The target is a type II toxin-antitoxin system death-on-curing family toxin from Oerskovia, and the binder is a nanobody. Residues are numbered sequentially along each chain shown, not by an antibody scheme.

Target sequence: MTRYVTLTEAMAVVDRNSWHVRDLGLLDSVCQRPRARMYDVELYEGLDLKAATIMDSANRLHPLHDGNKRLSLILVHVFYALNGRRLVGDQIEMADFVIEVADTHLPLEKMSEWLDAHTRERRG
Starting nanobody sequence: QVQLVESGGGLVQAGGSLRLSCAASGRTISDYLVGWFRQAPGKERDIVAAIDWSGALPYYADSVKGRFTISRDNAKNTVYLQMNSLKPEDTAVYYCNAQRDYGGGRGGDTSWGQGTQVTVSS

The predicted pose of the binder on its target:
Amino acid sequence: MTRYVTLTEAMAVVDRNSWHVRDLGLLDSVCQRPRARMYDVELYEGLDLKAATIMDSANRLHPLHDGNKRLSLILVHVFYALNGRRLVGDQIEMADFVIEVADTHLPLEKMSEWLDAHTRERRG
Amino acid sequence: QVQLVESGGGLVQAGGSLRLSCAASGRTISDYLVGWFRQAPGKERDIVAAIDWSGALPYYADSVKGRFTISRDNAKNTVYLQMNSLKPEDTAVYYCNAQRDYGGGRGGDTSWGQGTQVTVSS
Repeated sequence: MTRYVTLTEAMAVVDRNSWHVRDLGLLDSVCQRPRARMYDVELYEGLDLKAATIMDSANRLHPLHDGNKRLSLILVHVFYALNGRRLVGDQIEMADFVIEVADTHLPLEKMSEWLDAHTRERRG
Repeated sequence: QVQLVESGGGLVQAGGSLRLSCAASGRTISDYLVGWFRQAPGKERDIVAAIDWSGALPYYADSVKGRFTISRDNAKNTVYLQMNSLKPEDTAVYYCNAQRDYGGGRGGDTSWGQGTQVTVSS
């Protein structure tokens, strides 16, 4: 069963980085989007697509006054860790990806493909 | 509690366009997750599109991406589905669904409309 980042966990990340929430409801939206379900239909199937929604939401909705790109990457790291996965790649690679997502409105499917290529199981 | 009424369906030729409306009454749906579903004869009801309270991050089924656009107007308490480049396979009864909680619709506040028929002829 998929484990999701909670608003409490997201706020802990925000507090640790001394960031300032602009809109708490939007931060909650970032946390809730990956679990979206309408009746028996899961809107975002699979860990990579769910992680993409977190990154997309944080960079589109801007729940913080500043730090939304970094927040998005941290929350995706936390999300994968909760689900037995880890992001792989160096800091430059990760930063370039987040910048592309934020600047170009990269489609979720493209983000999911990138994430699939840059994640591994944490234990074999 | 919430009543949903779909409108805007009809008969249209392939390649044409229709705009469906889902008007809510009884309660404001501005904080609801709203989706359009469709059911063709002999088939299960399938999701088409969904939109959250922010309005900025819609979901689309692969079969309609690039052709359909979901939007919301919270001032009018209404959600729309703009359907362009319609194909005969889009023929179905289209239903609106609204639920207050992203994953809590099972025991929470959820509603369906009565449906509106869309028929696309070749």

The structures and binding effects described here are computed predictions, not experimental results.

Step 1 combined L33Q, S54T, Y59G and T110N. In the parent, L33 in CDR1 packed against the target's M38, a loop residue. In CDR2, S54 just reached the target's L61, and Y59 lay against the target's L43 and Y44. T110, in CDR3, had no lasting contact with the target. The combination was predicted to bind worse, so the parent stayed. None of the four new residues could be placed reliably against the target. A likely reason is the loss of nonpolar and aromatic surface, since Q33 is polar and G59 has no side chain, but the changes were not tested separately.

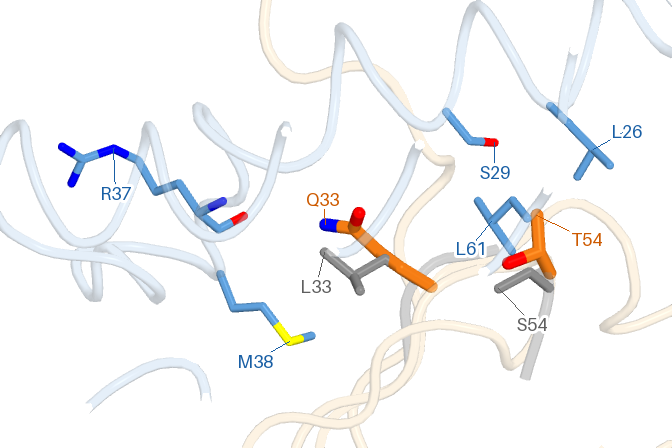
L33Q and S54T near target residues M38 and L61, with the old side chains gray, the new ones orange and the target's residues blue. Dashes in these pictures mark polar contacts in a single prediction; only those that persist from model to model count as bonds in the text.

Step 2 returned to the same parent and made V34P, S54D and T110S. V34, in CDR1, only brushed the target's M38, S54 made its slight contact with L61, and T110 again touched nothing steadily. This variant also ranked worse and was not carried forward. The model gave no dependable position for any of the new residues. D54 would put a charge near the nonpolar L61, which may have hurt, though the step cannot separate it from P34 or S110.

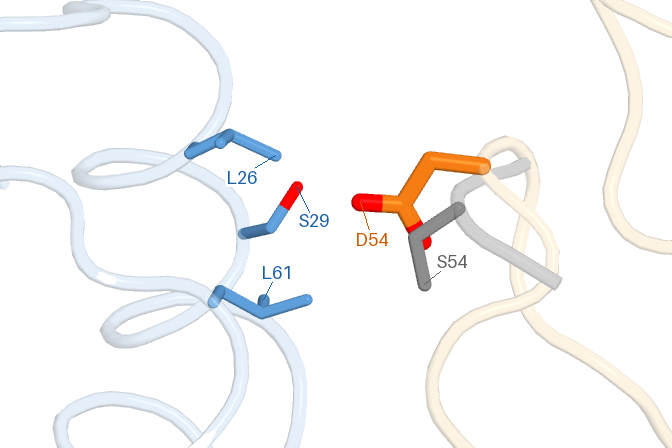
S54D near target residues L26, S29 and L61.

Step 3 changed four residues of the unchanged parent: V34W, W53H, L57K and Y59L. V34 had its light touch on M38. The other three belong to CDR2: W53 packed on the target's S29, L57 on its R33, S57, R60 and L61, and Y59 on its L43 and Y44. Binding was predicted to be far weaker, and the parent was kept. The interface was no longer modelled with confidence at any of the four positions. K57 would bring a positive charge toward the target's R33 and R60, so repulsion is a plausible contributor, but not one this step isolates.

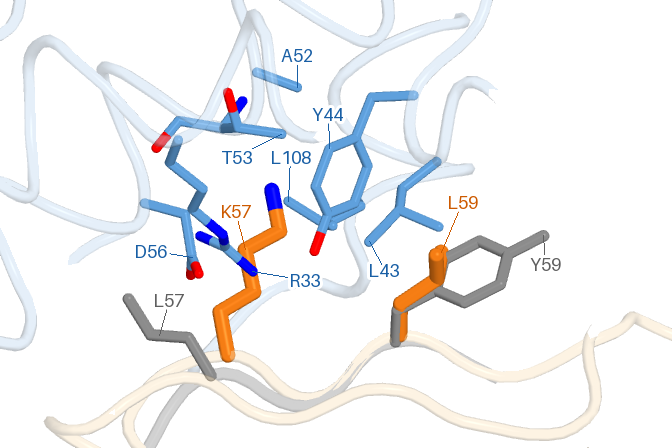
L57K and Y59L near target residues R33, L43, Y44 and L108.

Step 4 was a single change, Y102A, in CDR3. Y102 packed on the target's Q32 and A36, and its backbone hydrogen-bonded to the backbone of R37. The variant ranked about level with the parent, which remained in place. A102 kept no steady contact with the target, so the contacts do not explain the result. It suggests that, in this background, the tyrosine's visible contacts added little to predicted binding overall.

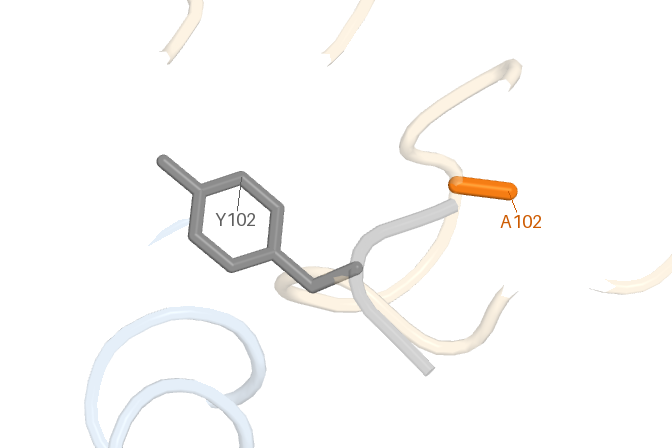
Y102A, with no target residue close enough to be drawn.

Step 5 was V34I, again alone and in the same parent. V34 sat in CDR1 with only its slight contact on the target's M38. Predicted binding was essentially unchanged, and the parent was retained. I34 made the same slight contact, while the binder's L57 gained packing on the target's L108. The two side chains are both nonpolar and similar in size, which fits the small effect.

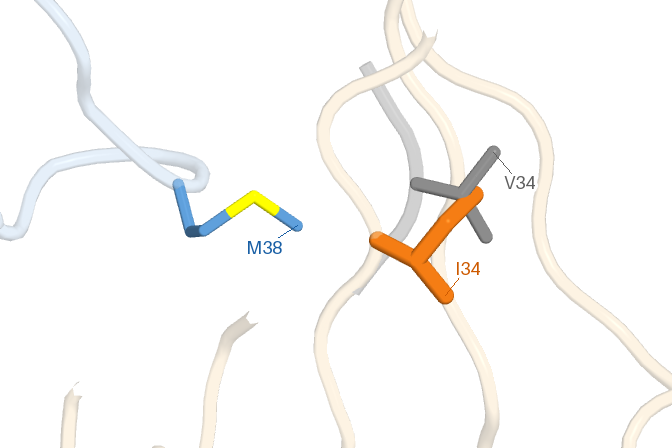
V34I near target residue M38.

Step 6 tested Y59D by itself. In CDR2 of the parent, Y59 rested against the target's L43 and Y44. The change was predicted to weaken binding greatly, so it was dropped. D59 had no trustworthy placement at the interface. Aspartate is smaller, charged and not aromatic, and so probably a poor replacement beside a leucine and a tyrosine.

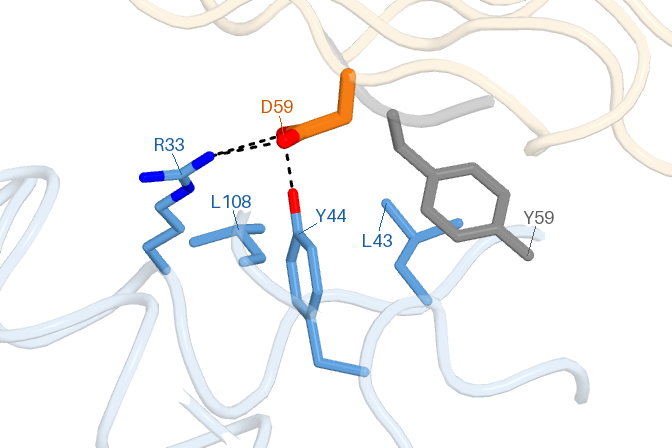
Y59D near target residues L43 and Y44.

Step 7 was L57P, also alone. L57 in CDR2 packed on four helical residues of the target: R33, S57, R60 and L61. The variant ranked far better and became the new parent. P57 itself packed only on R60, while its neighbor A56 gained packing on R33. With fewer contacts at the changed position, the contact list does not explain so large a gain.

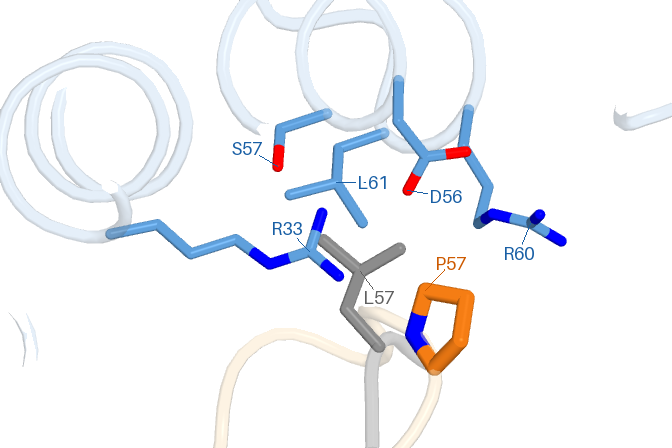
L57P near target residues R33, S57, R60 and L61.

Step 8 built on that parent with G55A, G105T and D109G. G55, in CDR2, lightly touched the target's R60 and L61; G105 and D109, in CDR3, made no steady contact. The combination was predicted to bind far worse and was set aside. A55 kept the same light contacts, and the two CDR3 positions still touched nothing steadily. The only listed loss was A56's packing on R33, which seems too little to account for the size of the drop.

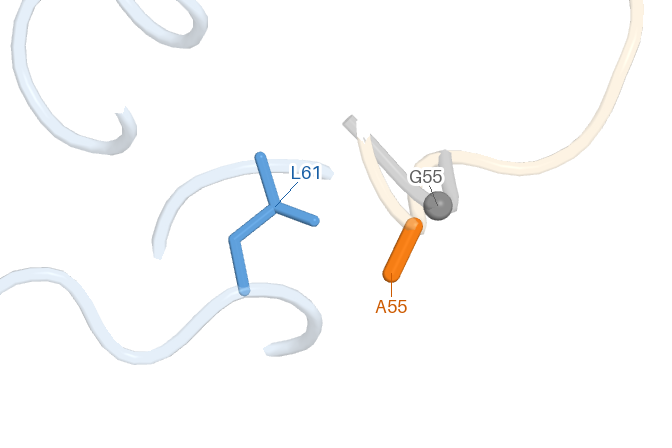
G55A near target residue L61.

Step 9 joined G55D, Y59S and Y102Q. G55 made its light contacts with R60 and L61, and Y59 now packed on L43 alone. Y102 packed on the target's Q32, R33 and A36, with its backbone bonded to that of R37. Predicted binding fell sharply, and the parent held. None of the new residues had a reliable modelled position. Two aromatic side chains had been exchanged for smaller or nonaromatic polar ones, a plausible source of loss, though the share of each change is unknown.

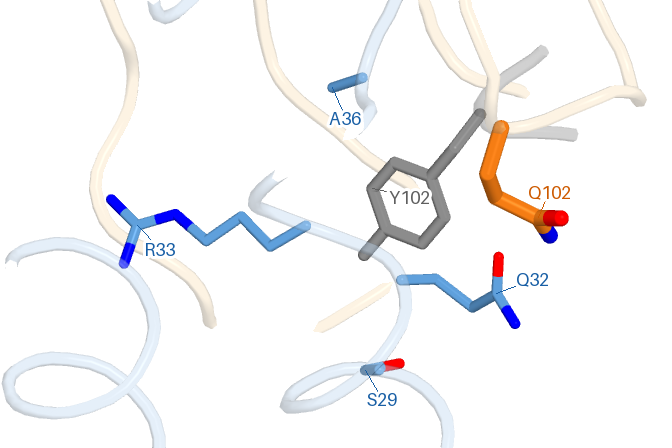
Y102Q near target residues S29, Q32, R33 and A36.

Step 10 brought together G35Q, P57A, G103N and G104S. G35, in CDR1, brushed M38; P57 packed on R60; G103, in CDR3, brushed R37; and G104 paired with R37, backbone to backbone. The variant ranked far worse and was not adopted. All four replacements lacked a confident placement. Q35 and N103 are much bulkier than the glycines they replaced, so crowding may have played a part, but the step assigns no blame.

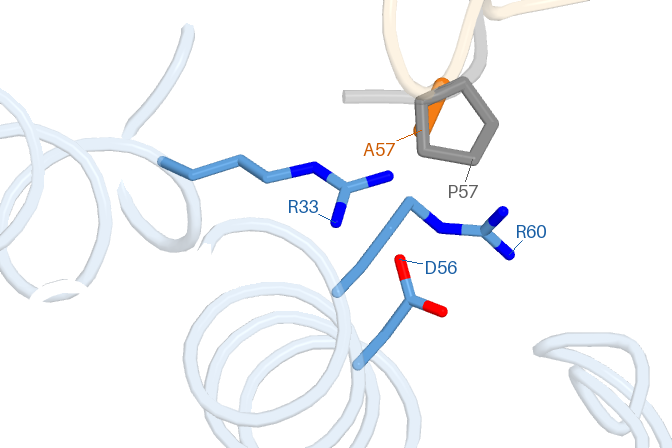
P57A near target residues R33, D56 and R60.

Step 11 was S54V alone. S54 in CDR2 had slight contacts with the target's L26, S29 and L61. The change was predicted to bind far worse, and the parent was kept. V54 packed on R33, the binder's L33 and A50 gained packing on L43, and its D52 formed a salt bridge with R33. In exchange, A56 lost R33, P57 lost R60, and the side chain of Q99 lost its hydrogen bond to the backbone of Y39. The larger, nonpolar valine may have displaced its neighbors in this background.

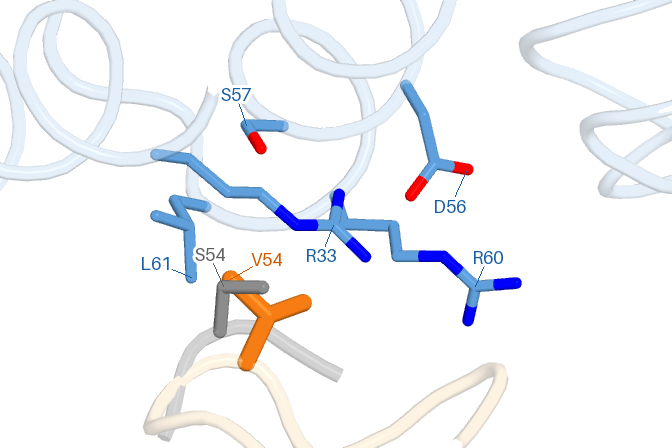
S54V near target residues R33, S57, R60 and L61.

Step 12 combined P57L, R100K, G103N and G104A. P57 packed on R60, R100 had no steady contact, G103 brushed R37, and G104 held its backbone-to-backbone bond with R37. Binding was predicted to be much weaker, so the parent stood. L57 now packed on the target's L49 and L108, and N103 on R35. R106 gained packing and a backbone-to-backbone bond with Y39, plus a salt bridge with D40. K100 still made no steady contact, A104 kept only a light touch on R37, and A56 lost R33. The new contacts evidently did not compensate in the prediction, but they do not show why.

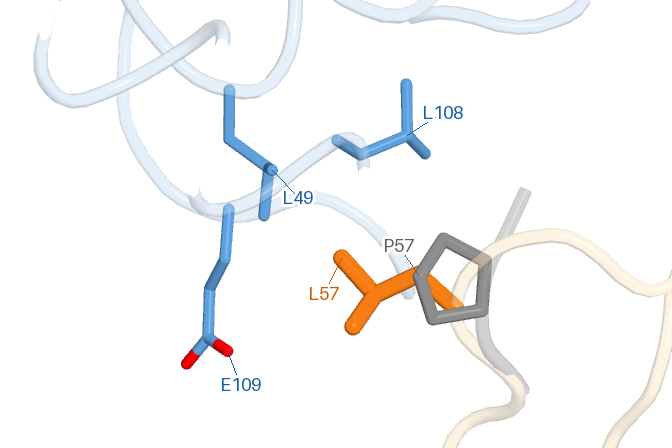
P57L near target residues L49, L108 and E109.

Step 13 made G55D, P57F and Y59R. Before the change, G55 lightly touched R60 and L61, P57 packed on R60, and Y59 packed on L43. The combination ranked far worse and went no further. The whole binder shifted on the target. F57 packed on L49, L108 and E109, while R59 packed on L43 and its side chain hydrogen-bonded to that residue's backbone. D55 had no steady contact. L33 gained L43, D52 a salt bridge with R33, and W53 packing on L61, but A56 lost R33, K65 its salt bridge with E109, and Q99 its packing on M38. The bulk of F57 and R59 may have favored the shift.

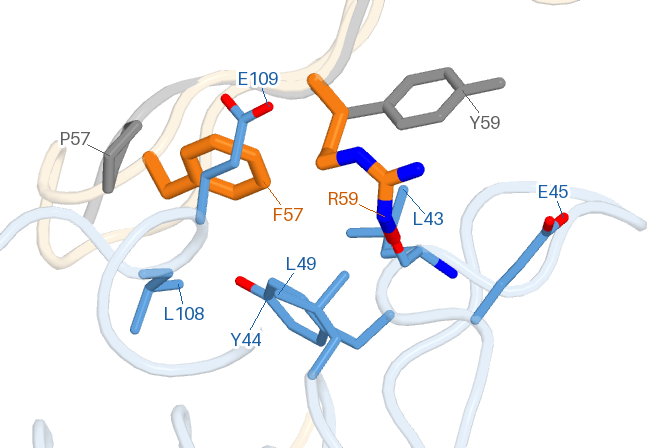
P57F and Y59R near target residues L43, Y44, L49, L108 and E109.

Step 14 joined A56V, G103D and G105T. A56 in CDR2 packed on R33; in CDR3, G103 brushed R37 and G105 touched nothing steadily. The variant was predicted to bind better and became the new parent. V56 packed on R33, S57 and L61, and D103 packed on R35 and formed a salt bridge with it. T105 had no steady contact. S54 gained packing on L61, while I47 lost its packing on M38 and Q99 its bond to the backbone of Y39. A larger nonpolar side chain at 56 and an acid facing an arginine both fit the gain, but neither was tested alone.

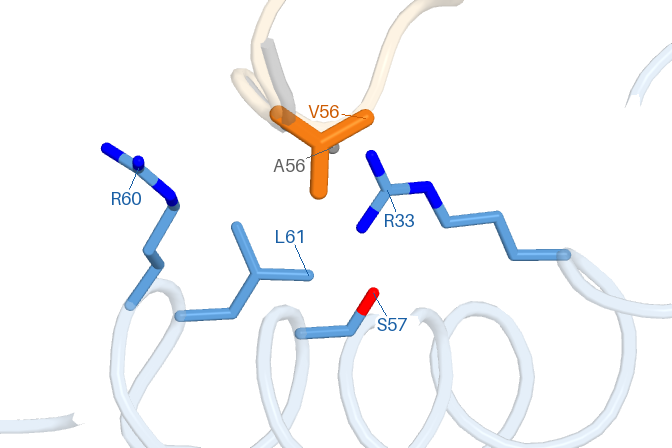
A56V near target residues R33, S57, R60 and L61.

Step 15 changed three CDR2 residues of this parent: A50V, V56W and Y59F. A50 brushed M38 and L43, V56 packed on R33, S57 and L61, and Y59 packed on L43. The result was predicted to be far weaker binding, and the parent was retained. V50 packed on M38 and L43, and F59 on L43 and Y44. W56 hydrogen-bonded to S29 and packed on R33 and A36, but no longer on S57 or L61. S54 exchanged its packing on L61 for a hydrogen bond to S29, and Y102 lost its packing on R33 and A36. Tryptophan's bulk may have disturbed these neighbors.

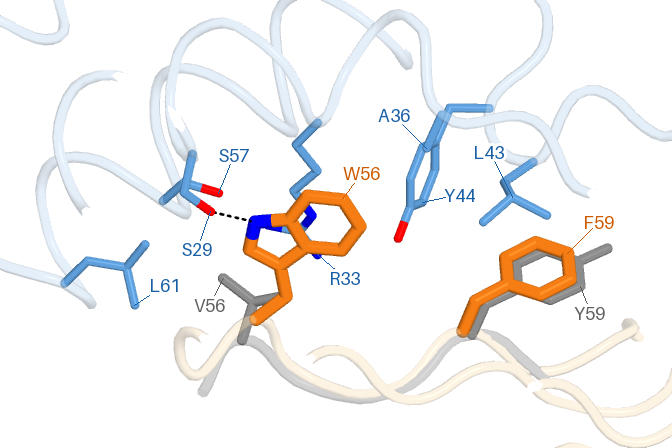
V56W and Y59F near target residues S29, R33, A36, L43 and Y44.

Step 16 combined L33F, D52L, S54V and V56L. In the parent, L33 packed on M38, D52 had no steady contact, S54 packed on L61, and V56 packed on R33, S57 and L61. The variant ranked better and replaced the parent. L56 packed on R33, S57, R60 and L61, and L52 on L43. F33 and V54 made only light contacts, with M38 and L61. I47 and A50 gained packing on M38, and W53 on S29, while Y102 lost S29 and R33 and D103 lost its packing on R35. More nonpolar surface from L52 and L56 may have helped, though the four changes cannot be separated.

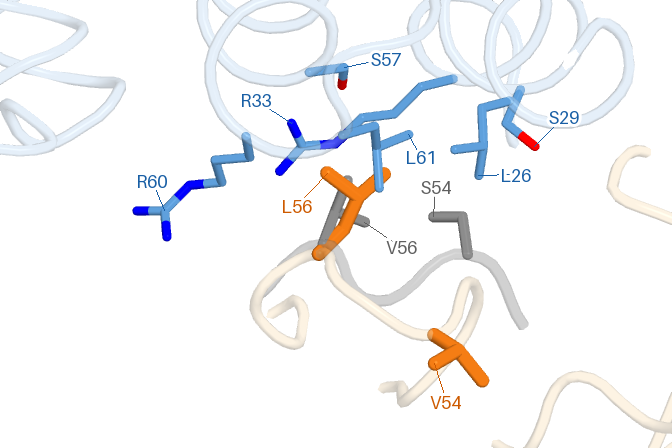
S54V and V56L near target residues S29, R33, S57, R60 and L61.

The variant from step 16 was the overall best, and it was predicted to bind far better than the starting design. It carries L33F, D52L, S54V, A56L, L57P, G103D and G105T.

Final nanobody sequence: QVQLVESGGGLVQAGGSLRLSCAASGRTISDYFVGWFRQAPGKERDIVAAILWVGLPPYYADSVKGRFTISRDNAKNTVYLQMNSLKPEDTAVYYCNAQRDYDGTRGGDTSWGQGTQVTVSS

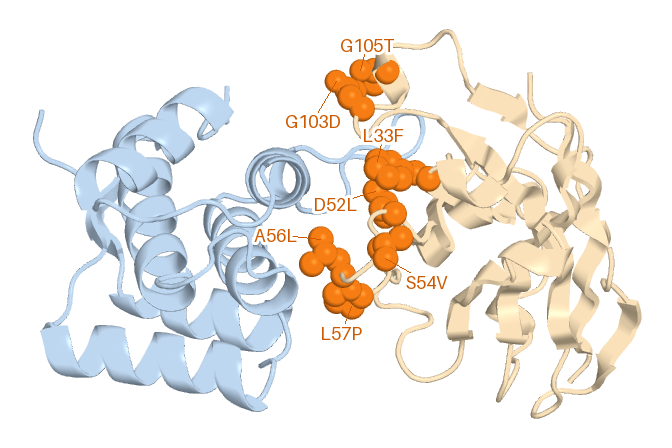
The whole final complex, with the target pale blue, the binder pale orange and the side chains that differ from the start shown as orange spheres.

The predictions favor a binder that covers two neighboring surfaces of this target: the helical patch of R33, S57, R60 and L61, and the loop containing M38, L43 and Y44.

CDR2 meets much of the helical patch. Position 56 seems to want a medium-sized nonpolar side chain: valine and then leucine arrived in better-ranked combinations, while tryptophan came in a far worse one. Position 57 favors proline. Its gain over leucine was large and came from a single change, and the combinations that later replaced it with alanine, leucine or phenylalanine all ranked far worse. Position 55 is best left as glycine, since both alanine and aspartate appeared only in losing combinations.

On the loop side, position 59 calls for tyrosine. Aspartate alone was strongly unfavorable, and every combination that replaced this tyrosine lost, even when the new residue still packed on L43. F37, I47 and A50 supply nonpolar contact with M38, and L52 adds contact with L43. W53 meets S29, Q32, R33 and A36 in the final model.

In CDR3, Q99 hydrogen-bonds through its side chain to the backbones of R37 and Y39, and the backbones of Y102 and G104 pair with that of R37. G104 is worth keeping, because both combinations that replaced it ranked far worse. Y102 deserves less certainty: alanine there made little difference in the starting design, despite the contacts it removed. D103 came in with a better-ranked group, but its salt bridge with R35 is not among the final contacts. At the edge of the interface, K65 pairs with E109, whereas D62 places a like charge near it, a possible spot for improvement that was never tested.

Two cautions follow. Context matters: V54 was strongly unfavorable alone, yet was part of the final combination after its neighbors had changed. And counting contacts is a poor guide, since proline at 57 touched less of the target than leucine did and was still predicted to bind far better.